# Reading nanobody mutations against Superinfection exclusion protein B

Target, Superinfection exclusion protein B from Morganellaceae: MPNWIEAVIAYLKQNTSLRFNMFWLLSWFALLIFTPIGYIEFINSKLLQWDNPYIVSSLFFVPVSYFISYFVKLFIKLCIDLNRALTQVRLNKKKKNNINNVTDKEASIIAIFAEIGLDSELSFDSMNEKGVIELFNKGIIEPIRGDYINEPNCRYRITRNYLKDIEYALVNNTKIRKAYEEVR

Starting nanobody: QVQLVESGGGSVQAGGSLRLSCAASGYTDSIRFIAWFRQAPGKGDERVAVIVPGYGITNYADSVKGRFTISQDNAKNTVYLQMNSLKPEDTALYYCASKTSEAPPGEYDNWGQGTQVTVSS

Here is the predicted structure of the unmutated complex.
């Protein structure tokens, strides 16, 4: 592959405003191709009345295509931001539902984590302990990197994104709070 | 009340092994946690290992992970600390502690007298 082609590709990836300008150019060209001749002649008749109406419409479409490209960019940004917000709300609702639906066994294991240390690593047999398996499936606990779930001494920690929610639940969730008071 | 008695301490060469025992007596059904602590000369206490008897759950300090193993014998109300691959820095007074359901939060309410472990080069 020629070196100048790689340089051009790297330059094009480097600049977000370049991507906008390329989209703007494409929008301008699309306006020229797809606008019916009647509108092109109408534009010429209202503006400059030149012999070639395509020249007048080309000049007119420069700012028009800019505004189209700008509003498309704004719309895409709003869709991305809305999707992020909806995803975060869904994730937070899932986390709260997982904590609110803990069984007594799960609550006891969470309480033991809290007493020994919320950032601690606890070893237990995940294959034979249903509370551990259920907490793992909910994503509340995770195995330590390098340990295998089917090993009898698999070490677990509370998943980082649940730490603050567990701290809150130790005070405010009746089942978890009662289990913590019994252990502590 | 719970009473804790340690045994199994002594002197060993570096790389050697010892097994400490912590025998619990009294009202042992109230025990929630049993832990081994150590105190080296000139240093503060360090919790080395913890076991939760009802669940068999264990936790270890980073300094001893992979070398020490805590276990229990429910029939004898005894908790063991198997210490392998001992290093001179493991030299300390080792003692067990229990936390019962009546202990204040975050505190162990019964302590053993301790057993000396000395690891020579």
């Amino acid at each position: 592959m020629p070196n100048w082609i790689e340089a051009v590709i790297a330059y094009l990836k480097q600049n977000t405003s370049l991507r906008f300008n390329m989209f703007w150019l494409l929008s301008w060209f699309a306006l020229l191709i797809f606008t019916p001749i009647g509108y092109i002649e109408f534009i010429n008749s209202k503006l400059l009345q030149w012999d070639n109406p395509y020249i007048v419409s080309s000049l007119f479409f420069v700012p028009v295509s800019y505004f189209i490209s700008y509003f498309v960019k704004l719309f895409i940004k709003l869709c991305i931001d809305l999707n992020r917000a909806l995803t975060q709300v869904r994730l937070n609702k899932k986390k709260k539902n997982n904590i609110n639906n803990v069984t007594d066994k799960e609550a006891s294991i969470i309480a033991i984590f809290a007493e020994i240390g919320l950032d601690s690593e606890l070893s237990f047999d995940s294959m034979n302990e249903k509370g551990v398996i259920e907490l793992f499936n909910k994503g509340i606990i995770e195995p330590i990197r390098g340990d295998y779930i089917n090993e009898p001494n698999c070490r677990y920690r509370i998943t980082r994104n649940y730490l603050k929610d567990i701290e809150y639940a130790l005070v405010n969730n009746t089942k978890i709070r009662k289990a913590y008071e019994e252990v502590r | 009340q719970v009473q804790l008695v340690e045994s199994g301490g002594g002197s060993v060469q570096a790389g050697g092994s010892l097994r400490l025992s912590c025998a619990a007596s009294g009202y042992t059904d109230s025990i929630r946690f049993i832990a081994w602590f150590r105190q080296a000369p000139g240093k503060g206490d360090e919790r080395v290992a913890v076991i939760v008897p009802g669940y068999g759950i264990t936790n270890y300090a980073d300094s001893v992970k992979g070398r020490f193993t805590i276990s229990q014998d429910n029939a004898k109300n005894t908790v063991y600390l198997q210490m392998n691959s001992l290093k001179p820095e493991d030299t300390a007074l080792y003692y067990c502690a229990s936390k019962t359901s009546e202990a204040p939060p975050g505190e162990y309410d019964n302590w053993g007298q301790g057993t000396q472990v000395t690891v020579s080069s």

The site combines a target helix bearing Ile112, Glu115 and Ile116, a strand from Leu122 to Phe124, and the chain's end, Glu182 to Arg184. The nanobody meets it mainly through its three binding loops, CDR1 to CDR3. Numbering is sequential along each chain and follows no antibody scheme.

All structures and outcomes here are computed predictions, untested by experiment. Each variant is made from and compared with the template, the best design so far. Mutations are always in the binder.

## Ile57Ala/Ala103Glu

How does Ile57Ala/Ala103Glu stack up against the template on predicted binding? Behind it.

In CDR2, Ile57 rests against target Ile112, Leu122 and Phe124, whereas alanine reaches only Phe124, although binder Tyr55 picks up some packing. CDR3 position 103 just grazes target Arg184 either way. Lost hydrophobic contact or the added charge could be responsible.

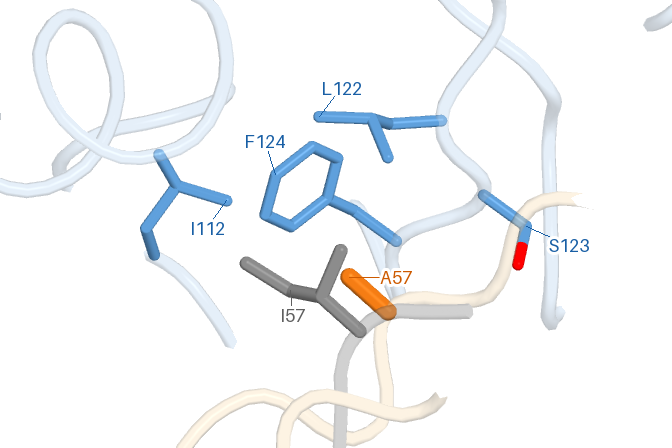
Ile57Ala near target Ile112, Leu122, Ser123 and Phe124, with the old side chain gray, the new orange and the target blue. Here and below, any dashes link polar atoms that lie close in one sampled model; some don't hold up in repeat predictions, and the text doesn't count them.

## Pro105Gly

Does Pro105Gly disrupt association with the target? Yes, association is predicted to weaken.

Pro105 in CDR3 lies against target Arg184. Glycine hardly reaches that residue, and binder Lys99 loses its packing there too. The proline ring probably supplies both contact surface and loop stiffness.

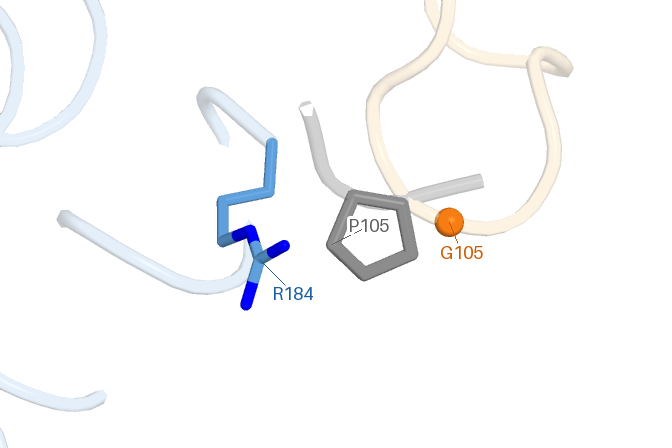
Pro105Gly near target Arg184.

## Ile57Tyr

Would ordering Ile57Tyr give me a better binder? No, it is predicted to be far worse.

Isoleucine fits among target Ile112, Leu122 and Phe124, but the tyrosine variant cannot be placed reliably. The space is probably too tight for an aromatic ring.

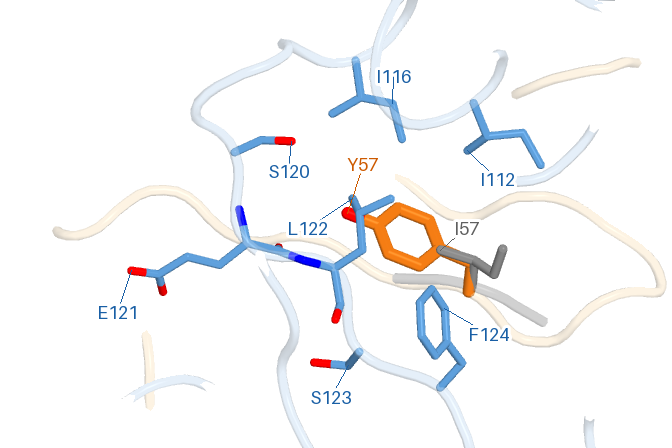
Ile57Tyr laid onto the template's pose, near target Ile112, Leu122 and Phe124.

## Asn59Val/Lys99Glu

Assume Asn59Val/Lys99Glu is introduced. Is binding predicted to drop? Yes, steeply.

Asn59 in CDR2 touches target Ile116 and Leu122 and hydrogen-bonds to the Glu121 backbone, while Lys99 in CDR3 forms a salt bridge with target Glu115. No dependable complex emerges for the variant. Valine's side chain cannot hydrogen-bond and glutamate would face a like charge, so either could be to blame.

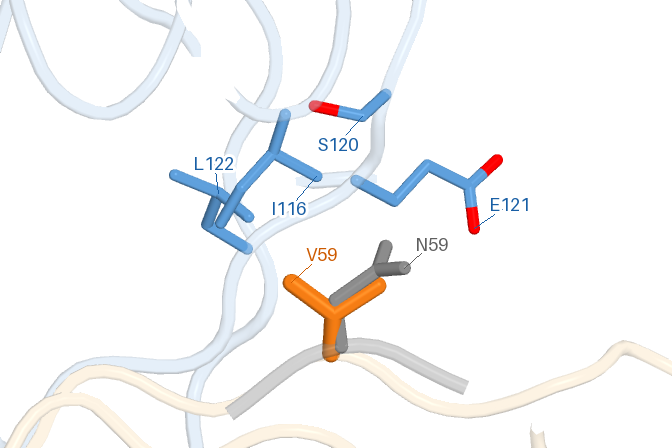
Asn59Val near target Ile116, Glu121 and Leu122.

## Gly106Gln

Any binding penalty from Gly106Gln? None; it is a predicted bonus, and this variant becomes the template.

Glycine in CDR3 only brushes target Glu115. Glutamine lies against it, bonds to it through its own backbone, and hydrogen-bonds to the backbone of target Ala114. Binder Val50 and Lys99 also gain packing on this helix. A longer side chain appears to bridge an unused gap.

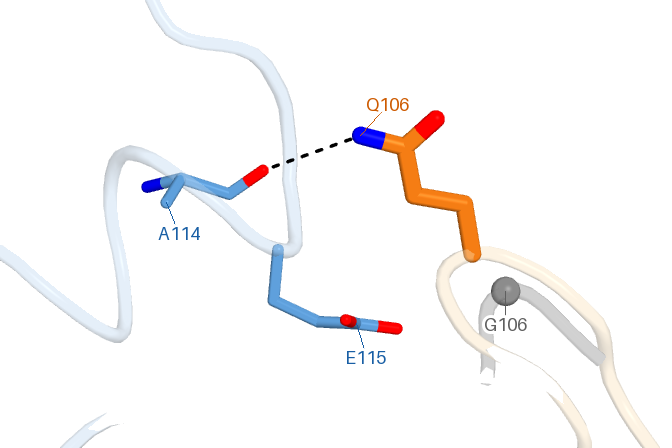
Gly106Gln near target Ala114 and Glu115.

## Tyr55His

Where does Tyr55His stand against the template? Behind it in predicted binding.

Tyr55 in CDR2 covers target Ser108 and Ile112, while histidine keeps only Ile112. The smaller ring seems to span too little of the helix.

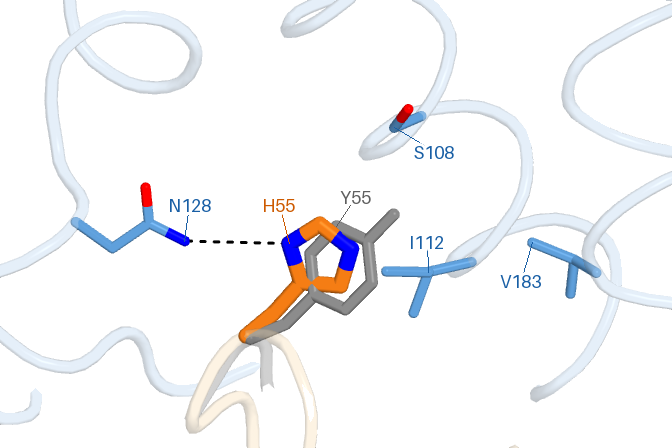
Tyr55His near target Ser108, Ile112, Asn128 and Val183.

## Pro105Asp

Is association disrupted by Pro105Asp? Yes, severely, in the prediction.

Proline's packing against target Arg184 dwindles to a graze, and binder Val50 and Lys99 lose packing too. Aspartate forms no salt bridge with the arginine. As with glycine, losing the ring probably hurts, and nearby target Glu181 may repel the new charge.

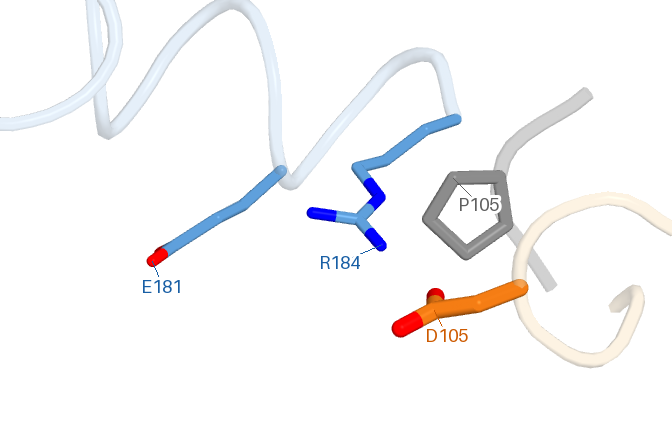
Pro105Asp near target Glu181 and Arg184, with the old binder laid onto the new pose.

## Ile57Val

Would I get a better binder by ordering Ile57Val? No, the prediction is a roughly equivalent one, so the template stays.

Valine retains isoleucine's contacts with target Ile112, Leu122 and Phe124. A slightly shorter branched side chain apparently serves this patch as well. New contacts from binder Tyr55 and Ala103 bring no clear benefit.

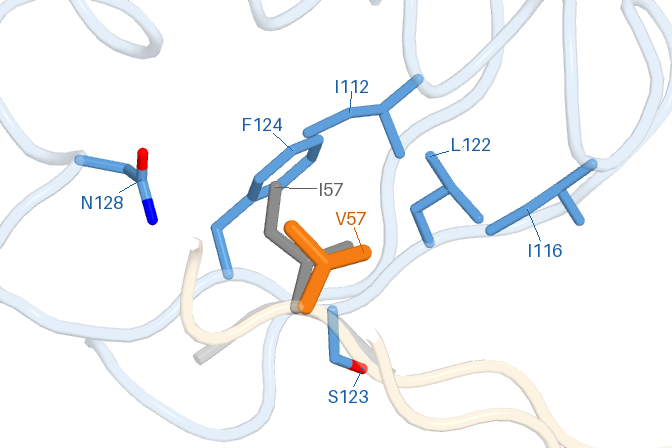
Ile57Val near target Ile112, Leu122 and Phe124.

## Phe33Ser

Suppose Phe33Ser is introduced. Is binding expected to fall? Yes, it is expected to fall sharply.

Phe33 in CDR1 sits against target Glu115, Ile116 and Val183, linking the helix to the chain's end. With serine, the binder has no convincing placement. A small polar group probably leaves a hole in the hydrophobic center.

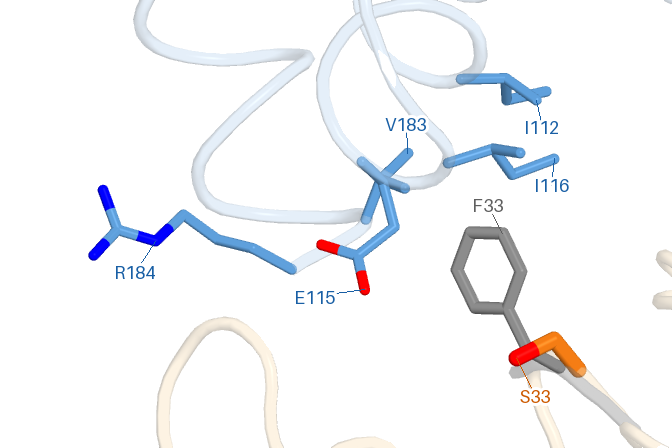
Phe33Ser near target Glu115, Ile116 and Val183.

## Gly54Arg/Thr58Trp

Does Gly54Arg/Thr58Trp carry a binding penalty? No, it brings a computed bonus, and both CDR2 mutations enter the template.

Tryptophan keeps threonine's backbone pairing with target Ser123 and adds packing across Ser123, Phe124 and Asp125. The backbones of binder Tyr55 and Gly56 gain hydrogen bonds to target Asn128. Position 54 has no lasting contact before or after, so the broad indole ring is the likelier contributor, though it is not tested alone.

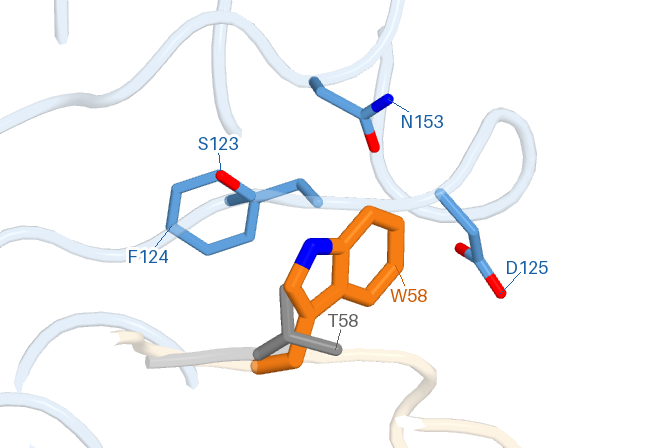
Thr58Trp near target Ser123, Phe124, Asp125 and Asn153.

## Ile57Ala/Ser101Pro

How does Ile57Ala/Ser101Pro compare with the template? It comes out ahead on predicted binding, and both mutations are kept.

Alanine holds on to target Ile112 and Phe124 but gives up Leu122, and binder Val52 loses its contact with target Ile112. Position 101 only skims target Arg184 in either form. These contacts do not explain the gain. Proline may stiffen CDR3, or binder Trp58 may make a small neighbor more acceptable than before.

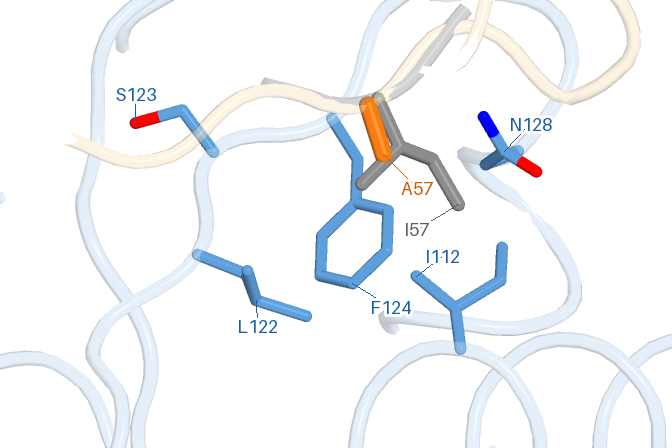
Ile57Ala near target Ile112, Leu122, Phe124 and Asn128.

## Ala103Tyr

Does Ala103Tyr interfere with association? Yes, modelled association suffers badly.

The template's Ala103 hydrogen-bonds through its backbone to target Arg184, whereas tyrosine makes no stable contact. Binder Arg47 also loses its bond to target Ile116, and binder Lys99 its packing on target Glu115. The bulky ring may force CDR3 into another shape.

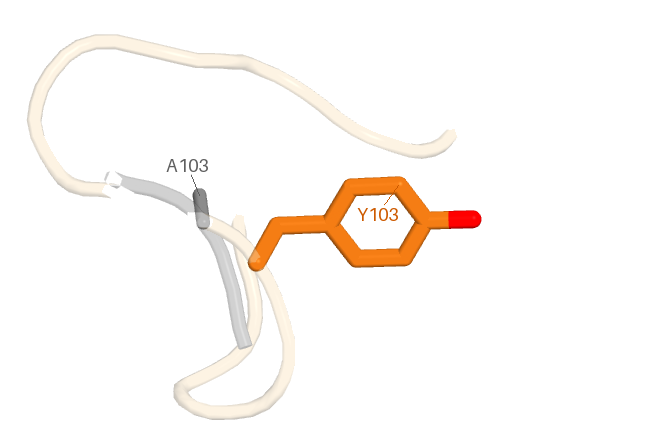
Ala103Tyr, with no target residue near enough to draw.

## Arg32Tyr/Arg54Ile

Would ordering Arg32Tyr/Arg54Ile improve on my current binder? No, a much worse binder is predicted.

Arg32 in CDR1 hydrogen-bonds to the backbones of target Glu182 and Arg184. Tyrosine keeps only the first bond, while adding packing on target Glu182 and Val183. Binder Arg47 and Lys99 again lose helix contacts. Either residue at 54 scarcely meets target Met127, which points toward position 32 without proving it.

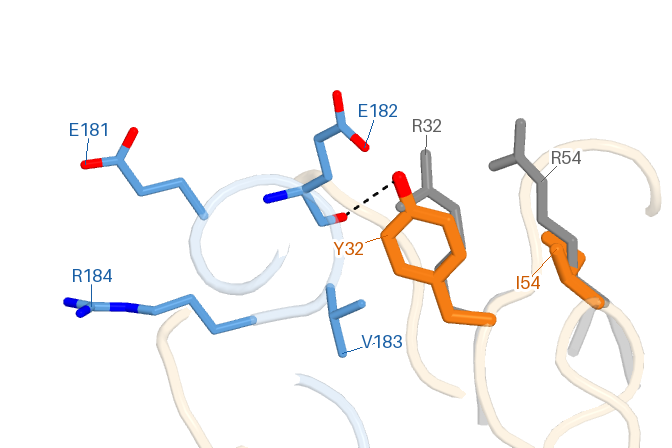
Arg32Tyr/Arg54Ile with target Glu181, Glu182, Val183 and Arg184.

## Phe33Tyr/Gln106Leu

Assume Phe33Tyr/Gln106Leu is made. Is binding predicted to drop? No, it is predicted to stay about level, and the template is unchanged.

Tyrosine preserves phenylalanine's contacts, reaches target Arg184 and hydrogen-bonds to the backbone of target Val183. Leucine keeps glutamine's contacts with target Glu115 but loses the bond to Ala114. A gain and a loss may cancel, or both mutations may matter little.

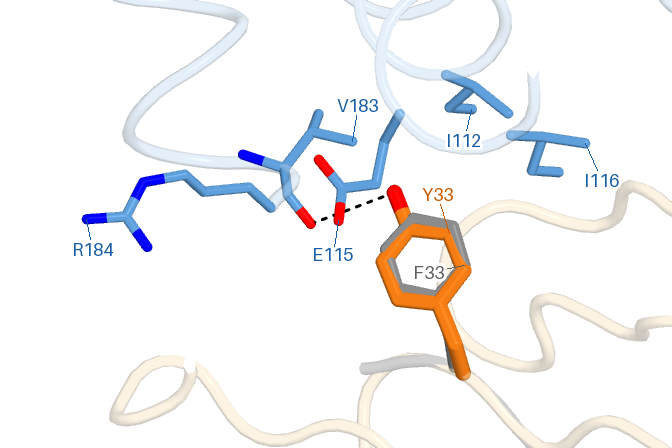
Phe33Tyr near target Glu115, Ile116, Val183 and Arg184.

## Trp58Thr/Gln106Gly

Any cost to binding from Trp58Thr/Gln106Gly? Yes, a large predicted penalty.

Both positions revert to their starting residues. Threonine hydrogen-bonds to target Ser123 but lacks tryptophan's packing along the strand, and glycine gives up nearly all contact with target Ala114 and Glu115. Binder Arg32 also loses its hydrogen bonds. This agrees with the earlier gains, though each reversal's share is unknown.

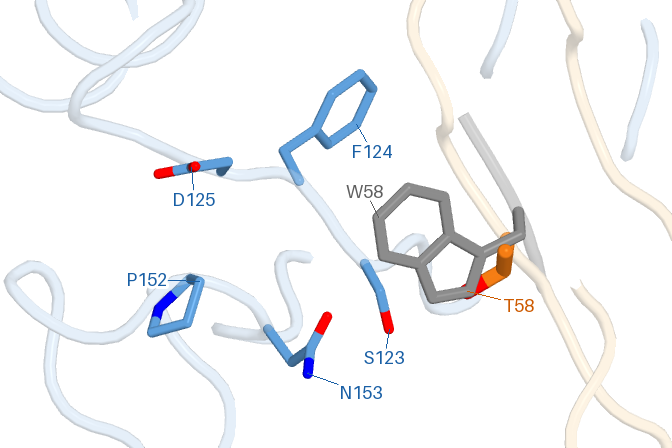
Trp58Thr near target Ser123, Phe124 and Asp125.

## Arg32Phe/Pro104Leu

How does Arg32Phe/Pro104Leu measure up to the template? It falls far behind in computed binding.

The variant yields no trustworthy complex. Phenylalanine cannot reproduce arginine's hydrogen bonds to target Glu182 and Arg184. Binder Pro104 makes only glancing contact with target Arg184 but may shape CDR3, so both mutations are suspects.

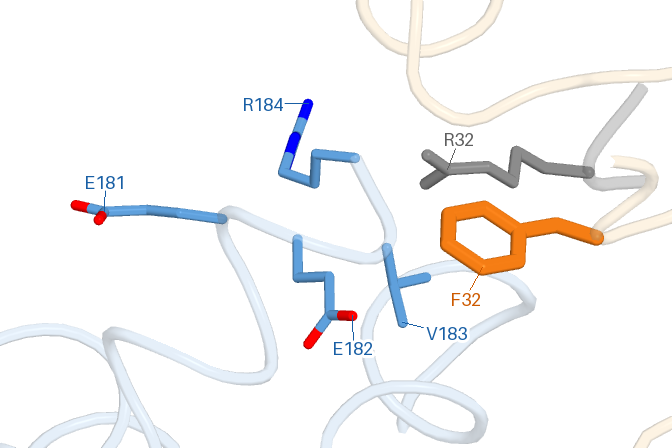
Arg32Phe near target Glu181, Glu182, Val183 and Arg184.

## Tyr55Asp/Gln106Leu

Does Tyr55Asp/Gln106Leu disrupt association? Yes, heavy disruption is predicted.

Binder Tyr55 lies across target Ser108, Ile112 and Val183, and binder Gln106 holds target Ala114 and Glu115. The variant's placement is too uncertain to read. Since Gln106Leu is tolerated alongside Phe33Tyr, the likelier cause is a short, charged aspartate facing a largely nonpolar surface.

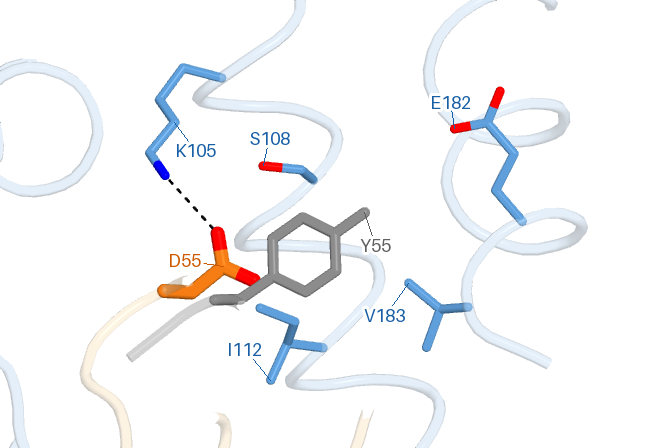
Tyr55Asp near target Ser108, Ile112, Glu182 and Val183.

## Ala57Pro/Asn59Asp

Would ordering Ala57Pro/Asn59Asp get me a better binder? No, a far worse one is expected.

Binder Ala57 touches target Ile112 and Phe124, and binder Asn59 bonds to the backbone of target Glu121. The variant finds no reliable bound arrangement. Proline could distort the neighboring backbone pairing, while aspartate replaces a hydrogen-bond donor with a negative charge beside a glutamate.

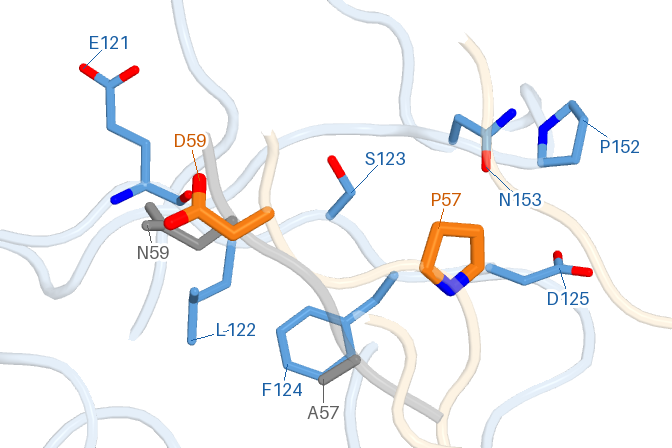
Ala57Pro/Asn59Asp near target Glu121, Leu122, Ser123 and Phe124.

## The final design and what the target wants

The best design is the Ile57Ala/Ser101Pro variant, which in full carries Gly54Arg/Ile57Ala/Thr58Trp/Ser101Pro/Gly106Gln. It is predicted to bind far better than the start, with a confidently modelled interface.

Final sequence: QVQLVESGGGSVQAGGSLRLSCAASGYTDSIRFIAWFRQAPGKGDERVAVIVPRYGAWNYADSVKGRFTISQDNAKNTVYLQMNSLKPEDTALYYCASKTPEAPPQEYDNWGQGTQVTVSS

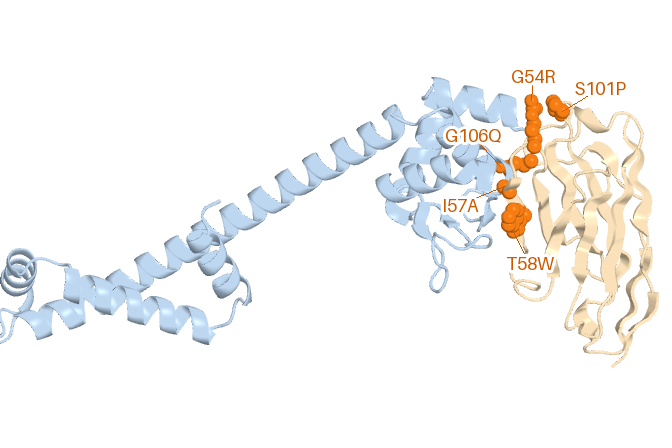
The final complex, with the target pale blue, the binder pale orange and side chains that differ from the start as orange spheres.

Over the target's hydrophobic Ile112, Ile116 and Val183, the predictions favor aromatic binder residues: Phe33, or perhaps tyrosine there, and Tyr55. Along the target strand they favor a small or branched aliphatic residue at binder position 57, the broad ring of Trp58, and keeping Asn59.

Around this center, they favor binder Gln106 and Lys99 at target Glu115, and binder Arg32, a compact Ala103 and Pro105 at the target's end. They disfavor aromatic bulk at binder positions 57 and 103, smaller polar residues at 33 and 55, and losing the proline at 105. Variants with an aromatic at 32 or any new acidic residue also fare worse, though most of those mutations come paired with another.